# Mutations in an antibody Fv directed at a bacterial CPCC domain

The target was a cysteine-rich CPCC domain-containing protein from bacteria, possibly represented here by a single domain. Its site was a largely helical, lysine-rich surface bordered by loops. All structures and outcomes described here were computed, and none was measured.

Target sequence: MNYACPCCGYLTFDEKPCGSFEICPVCYWEDDNIQNDNPTRKGGANGVCLNEAKKNFAKFGAIKVEFVKTVRKPLPEESSRSID

Starting Fv: VH: EVKLHQSGAELVNPGASVKISCKAPGYNIIISIMEWVKQRPGHGLEWIGEIFPPLDEINYNEKFKDKATFTADTSSNTAYMQLSSLTSDDSAVYYCAKGHGFYWGQGTTVTVSS VL: DIELTQSPSSMYASLGERVTITCKASQDIDGELNWFQQKPGKSPKTLIYHSDLLADGVPSRFSGSGSGQDYSLIISSLEFEDMGIYYCLQDYSLPFTFGGGTKLELK

Folding the sequences together gives this model.
Amino acid sequence: MNYACPCCGYLTFDEKPCGSFEICPVCYWEDDNIQNDNPTRKGGANGVCLNEAKKNFAKFGAIKVEFVKTVRKPLPEESSRSID
Amino acid sequence: EVKLHQSGAELVNPGASVKISCKAPGYNIIISIMEWVKQRPGHGLEWIGEIFPPLDEINYNEKFKDKATFTADTSSNTAYMQLSSLTSDDSAVYYCAKGHGFYWGQGTTVTVSS
Amino acid sequence: DIELTQSPSSMYASLGERVTITCKASQDIDGELNWFQQKPGKSPKTLIYHSDLLADGVPSRFSGSGSGQDYSLIISSLEFEDMGIYYCLQDYSLPFTFGGGTKLELK
């Protein structure tokens, strides 16, 4: 079992997301611990804040529309937890 | 493939309330925006509003602010819309839709008796 | 509120014909425009999102284009199953609003 992405909640990270700068393959959120911890902060690795990224993922499946064709659907083993 | 399942048709008296359910089998509805839409013959489609549980966000179209109330039950992956103080103008088909209309429920017909 | 004006309100077309339906917004909506198809007695079905992205399972004869205030839905070669009512929706600004619809009928 992996760790939940701060944006989409799927278990896509090998380590707790605390600033590794690895990118979630399901939503394209980059693990920036400052943005993870400050969900309204737009400045950082992602170009959108975490709260906006979560709404975008729910809307069209990625943190920004330009990544919709880049991301993939979660694997069955990635979907064992809720976001909260 | 993913289908939203809405509760069945309602026949109700003026002044009553109804609560429409919308269940998403499969993935967690709590990570989705749930939209609610009204359709009457001759009036096209009207956006009622949306609920986004992860941020405790609810946005109502001002036209429906005193008519509709949205809730969600995360344990059952079910979103709800309650319509209050029903009149004949509320007779319509009501849809839920996941994310800005990617998946639509089958619709719930509400008929307010005269 | 952002007003969406669809044109035409209804039209007749022949099988195999190229069909274009337009949606004009009352202000710039930055490509946040979606297209839906509704057949009689059915719920709406998403065809296009974010002006030009084809939804999963939608035939490739459907495409979308546009920017700013002016958007189009294109059916490259009309098939019998494409009859119905088409709606645009802007999700740029609250409240979200639909166009008035375009009824597409076989000639």

Residues are numbered sequentially along each chain. The prefixes H: and L: mark the binder's heavy and light chains, and unprefixed residues belong to the target.

In the starting model, the heavy-chain loops lay along the helix bearing N51, K54, K55, A58, K59 and F60, and also reached Y10. The light chain met K59, F60, V65, V68 and K73. Each design was made from, and compared with, the best one so far, called the parent.

## H:F52->W

H:F52, in CDR-H2, rested against K54, K55 and A58. With tryptophan in its place, predicted binding was weaker, and the parent was kept. The complex could not be modelled reliably. The larger indole may have fitted poorly against the lysine stems and alanine that accommodated a phenyl ring.

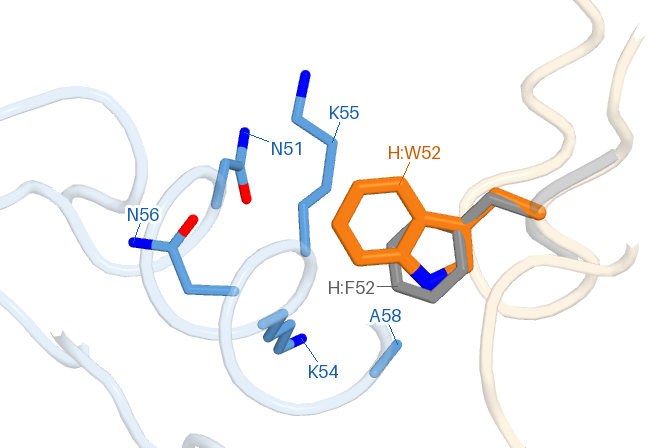
H:F52->W is laid onto the parent's pose near K54, K55 and A58, with the old side chain gray, the new one orange and target residues blue. Dashes in these pictures mark polar contacts in a single prediction; only those that persist from model to model count as bonds in the text.

## H:H100->V and L:F96->E

H:H100, in CDR-H3, lay against K59, while L:F96, in CDR-L3, had no consistent target contact. This design ranked better and became the parent.

H:V100 still touched K59, and L:E96 made no stable contact. H:I33 gained contact with K59 and H:E50 formed a salt bridge to K55, while H:L55 lost K55 and H:F102 lost K59. Valine may have suited the lysine's hydrocarbon stem, and glutamate the site's positive charge, but their contributions could not be separated.

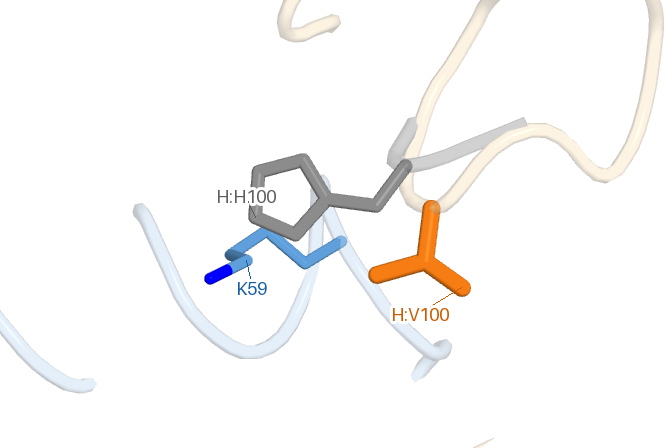
H:H100->V is shown beside K59.

## H:F52->V and L:Y49->S

H:F52 covered K54, K55 and A58, and the framework residue L:Y49 leaned on F60. Predicted affinity was far lower, and both mutations were discarded. No dependable pose emerged. Each replaced an aromatic ring with a small side chain, so either could have left a gap.

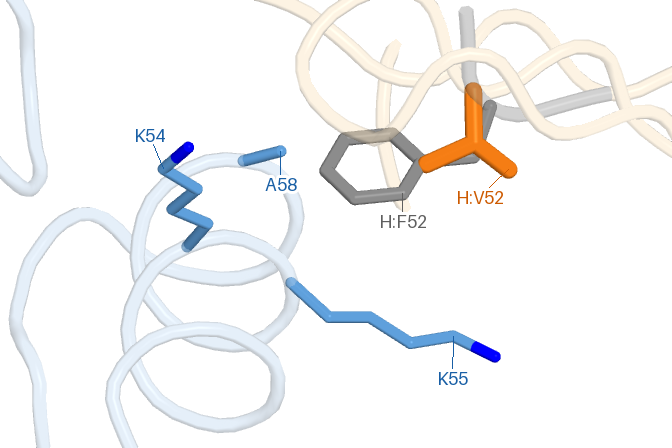
H:F52->V is shown with K54, K55 and A58.

## H:F102->Y

H:F102, in CDR-H3, sat against F60. The tyrosine design ranked far worse and was dropped. Its placement was uncertain, but only a hydroxyl had been added, which suggested that this hydrophobic contact lacked the room or the partner for a polar group.

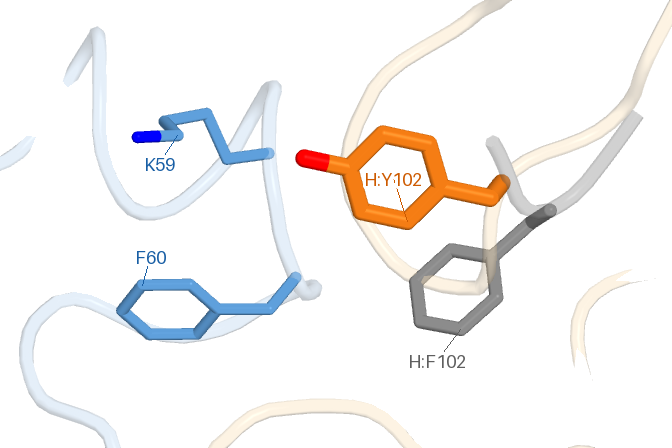
H:F102->Y is laid onto the parent's pose beside K59 and F60.

## H:I31->L

In this parent, H:I31 of CDR-H1 touched I83, near the target's C-terminus. Predicted binding was essentially unchanged, and isoleucine was retained. Leucine only grazed C8 and A58, so the exact branching of this hydrophobic side chain appeared to matter little.

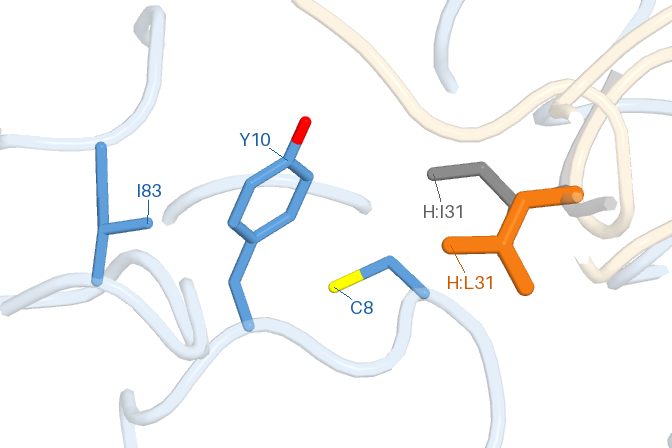
H:I31->L is shown among C8, Y10 and I83.

## H:I30->V

The neighbouring H:I30 lay against the terminal residue D84. The design ranked about level with the parent, which stayed in place. Valine made no lasting contact, implying that the touch between a hydrophobic side chain and the charged chain end had been worth little.

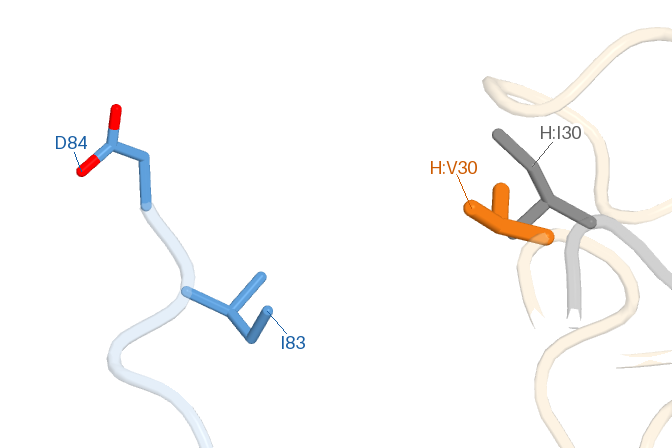
H:I30->V is shown near I83 and D84.

## H:E50->W and L:D91->Y

H:E50 formed a salt bridge with K55, and L:D91, in CDR-L3, formed one with K59. The design was predicted to bind more weakly and was set aside. Its contacts could not be assigned with confidence. Both mutations exchanged a lysine's charge partner for a bulky neutral ring, so lost attraction or crowding at either position was plausible.

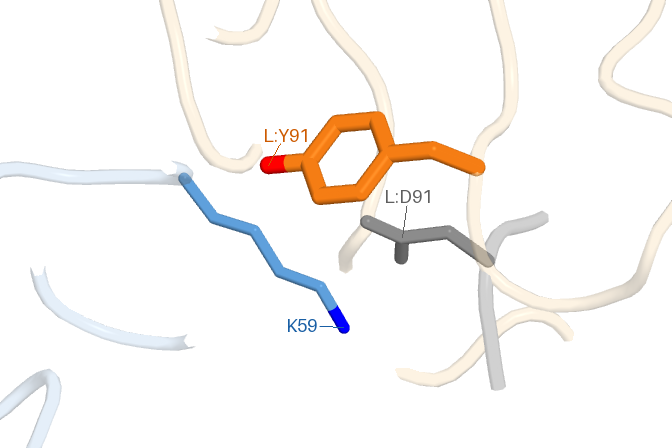
L:D91->Y is shown beside K59.

## H:F52->H and H:V100->L

H:F52 contacted K54, K55 and A58, while H:V100 contacted K59. Predicted binding was greatly reduced, and neither mutation was kept. The model gave no trustworthy pose. Histidine may have been too polar to stand in for phenylalanine, or leucine too long for the space beside K59.

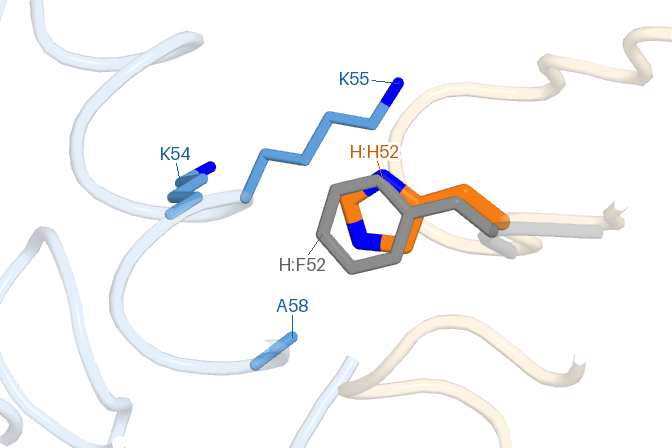
H:F52->H is laid onto the parent's pose with K54, K55 and A58.

## H:E50->W and H:F52->W

These CDR-H2 residues shared K55, H:E50 through its salt bridge and H:F52 through packing that extended to K54 and A58. With tryptophan at both, the design ranked far worse and was rejected. No reliable arrangement was found. The adjacent indoles probably crowded the helix while removing a favorable charge.

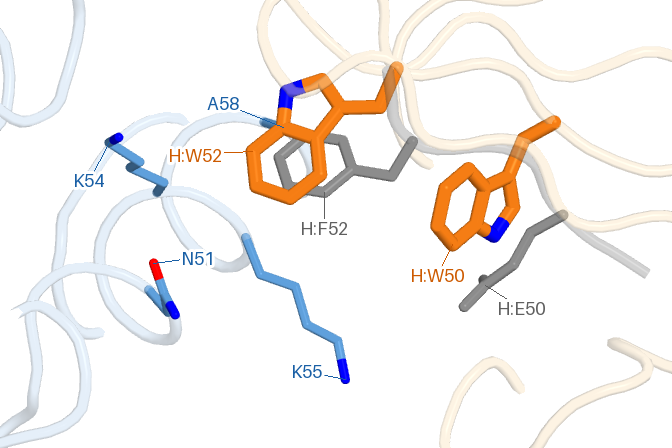
H:E50->W and H:F52->W are shown with N51, K54, K55 and A58.

## H:I31->T and H:S32->R

H:I31 rested on I83, and H:S32 brushed A58. Predicted affinity was much lower, so the parent stood. The binding geometry was unresolved. Arginine brought bulk and positive charge toward a lysine-rich helix, although the loss of hydrophobic surface at H:31 could also have contributed.

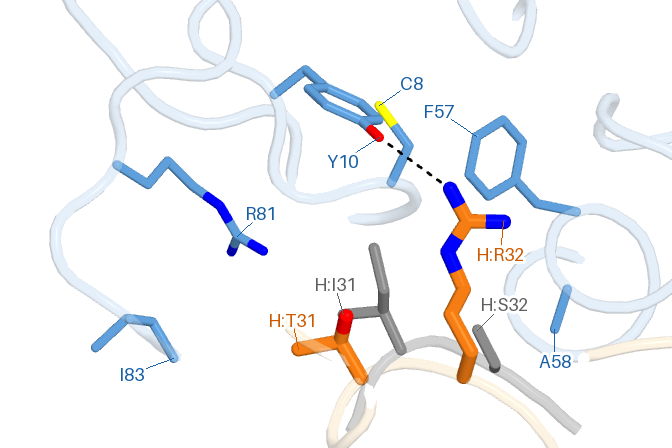
H:I31->T and H:S32->R are shown near Y10, A58, R81 and I83.

## L:E32->Y

L:E32, in CDR-L1, had formed a salt bridge with K59 in the starting design but had no consistent contact in the parent. With tyrosine, predicted binding was stronger, and the mutation was carried forward.

L:Y32 touched V65 only lightly. The larger changes lay elsewhere, as H:E35 and L:E96 formed salt bridges with K59 and H:E57 settled against K55. Removing an unpaired carboxylate may have allowed the remaining acidic residues to gather more favorably around K59.

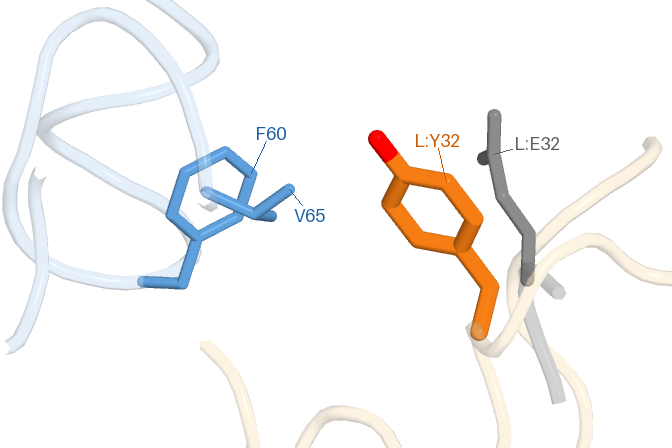
L:E32->Y is shown near F60 and V65.

## H:V100->T and L:D91->L

Both residues lay against K59, H:V100 adding a backbone-to-backbone hydrogen bond and L:D91 a salt bridge. The design was predicted to bind far more weakly and was not retained. Its pose was uncertain. The mutations put a hydroxyl near the lysine's nonpolar stem and took a carboxylate from its charged tip, and either mismatch could have been responsible.

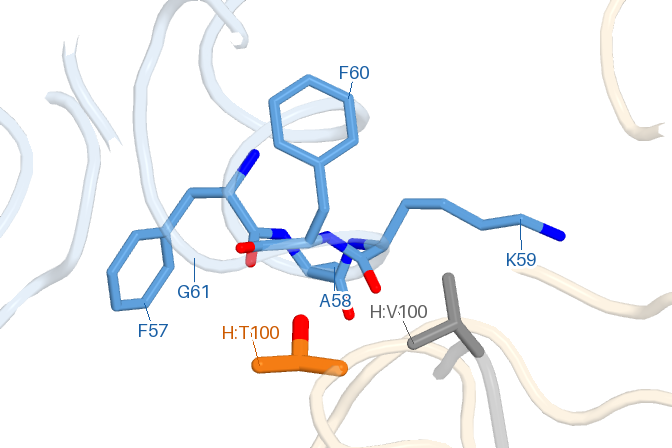
H:V100->T is laid onto the parent's pose near A58, K59 and F60.

## H:I33->R

H:I33, in CDR-H1, nestled against K55, A58 and K59. The arginine design ranked far below the parent and was discarded. No credible complex was obtained. A long, positive side chain between these lysines would be expected to repel them and disrupt the close packing that isoleucine had provided.

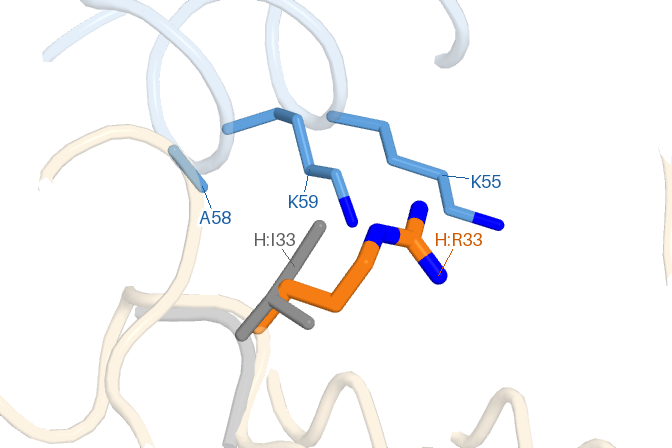
H:I33->R is laid onto the parent's pose with K55, A58 and K59.

## H:L55->F

H:L55, in CDR-H2, touched N51. Predicted binding was much weaker with phenylalanine, and leucine was kept. Without a dependable pose, contacts could not explain the result. Both residues are hydrophobic, so the ring's greater size and rigidity were the likelier difficulty.

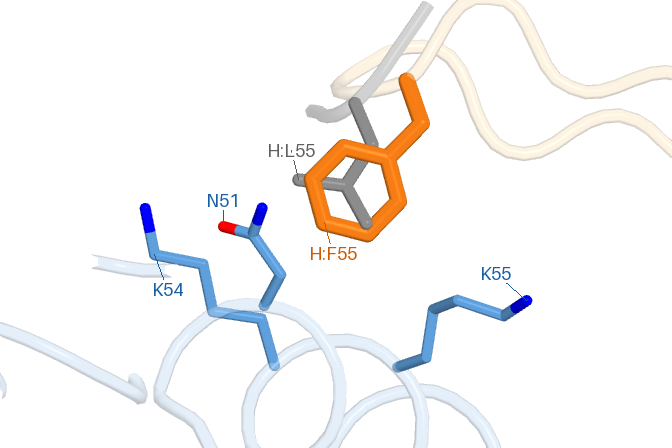
H:L55->F is shown with N51, K54 and K55.

## H:Y27->S and L:D56->T

H:Y27 had no regular target contact, whereas L:D56, in CDR-L2, formed a salt bridge with K73. Predicted affinity was lower, and the parent was unchanged.

Neither new residue engaged the target, and H:I31 lost the contact it had made with Y10 in this parent. The missing salt bridge offered a direct explanation, but removing H:Y27 might also have loosened CDR-H1.

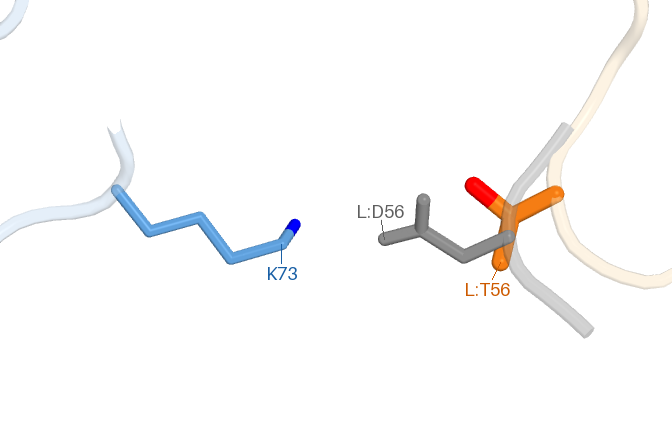
L:D56->T is shown beside K73.

## H:P54->Y

H:P54, in CDR-H2, made no sustained contact with the target. The tyrosine design was predicted to bind far more tightly and became the parent.

H:Y54 lay against K54 and hydrogen-bonded to the backbone of P6 and C7. H:L55 regained contact with K55, while H:E50 lost its salt bridge to that lysine and H:E57 its packing against it. Tyrosine probably suited the position because its ring could rest on the lysine stem while its hydroxyl reached the N-terminal loop, engaging helix and loop together.

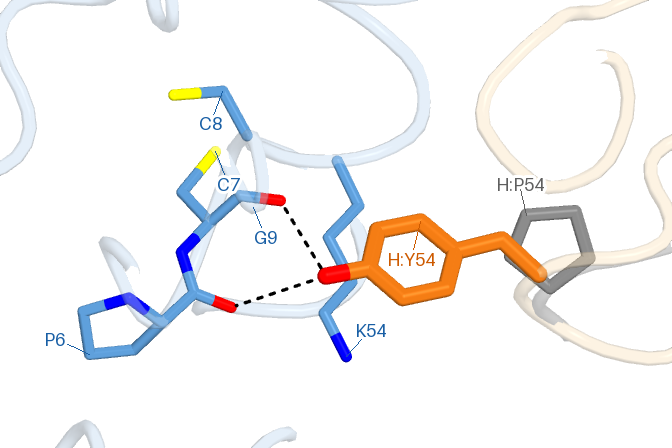
H:P54->Y is shown with P6, C7, C8, G9 and K54.

## H:M34->L and H:G99->Q

H:M34 had no persistent target contact, and H:G99, in CDR-H3, skimmed A58 and K59. Predicted affinity was about the same, and the mutations were not adopted.

H:L34 likewise made no contact, while H:Q99 pressed against K59. H:V100 shifted its backbone hydrogen bond from K59 to A58 and gained packing with A58 and F60, but H:E35 and H:E50 lost salt bridges to K59. The added packing may have roughly offset the lost charge pairing.

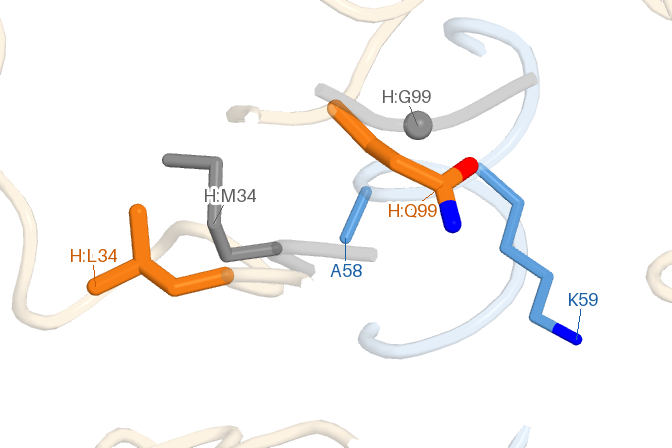
H:M34->L and H:G99->Q are shown with A58 and K59.

## H:N28->V and L:D91->Y

H:N28, in CDR-H1, had no stable contact, while L:D91 lay against K59 and paired with its charge. This design ranked far worse and was dropped.

H:V28 reached I83 and L:L53 gained K69, but L:Y91 only grazed F60, and L:Y49 lost its contact with F60. Loss of the K59 salt bridge was the likelier cause. Every design that replaced L:D91 ranked worse, although each also carried another mutation.

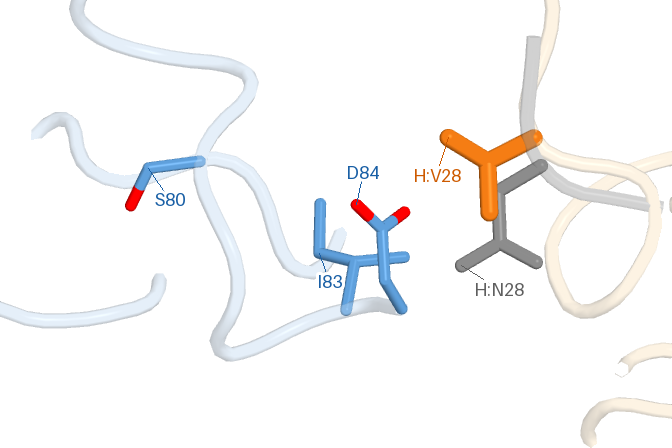
H:N28->V is shown near S80, I83 and D84.

## The final design

The best design combined H:H100->V, L:F96->E, L:E32->Y and H:P54->Y. It ranked far better than the starting Fv, and its interface was predicted with confidence.

Final Fv: VH: EVKLHQSGAELVNPGASVKISCKAPGYNIIISIMEWVKQRPGHGLEWIGEIFPYLDEINYNEKFKDKATFTADTSSNTAYMQLSSLTSDDSAVYYCAKGVGFYWGQGTTVTVSS VL: DIELTQSPSSMYASLGERVTITCKASQDIDGYLNWFQQKPGKSPKTLIYHSDLLADGVPSRFSGSGSGQDYSLIISSLEFEDMGIYYCLQDYSLPETFGGGTKLELK

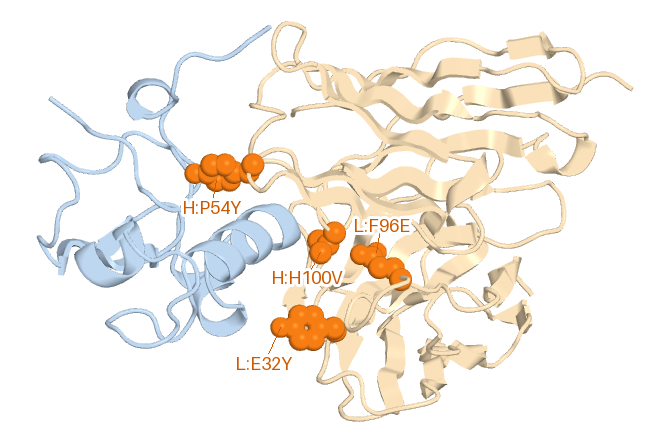
The final complex is shown with the target pale blue, the binder pale orange and the side chains that differ from the start as orange spheres.

## What the predictions favored at this target

The predictions favored nonpolar packing along the target's lysine stems, with acidic groups at their tips. K59 was the focus, paired with H:E35, H:E50, L:D91 and L:E96 and flanked by H:I33 and H:V100. H:E57 paired with K55, and L:D56 with K73. An acid without a steady partner, as at L:32, was better replaced by tyrosine.

Along the helix, the preferred residues were phenylalanine at H:52 over K54, K55 and A58, leucine at H:55 against N51 and K55, and tyrosine at H:54 linking K54 to the backbone of P6 and C7. F60 was met by H:F102 and L:Y49, with L:H50 and L:L53 extending the interface to V65 and V68. At the edge, H:30 and H:31 tolerated conservative hydrophobic exchanges.

The predictions argued against arginine at H:33, larger rings at H:52 or H:55, and a hydroxyl at H:102. Evidence from paired mutations also cautioned, less firmly, against arginine at H:32, smaller residues at H:52 or L:49, and removing the acids at H:50, L:56 and L:91.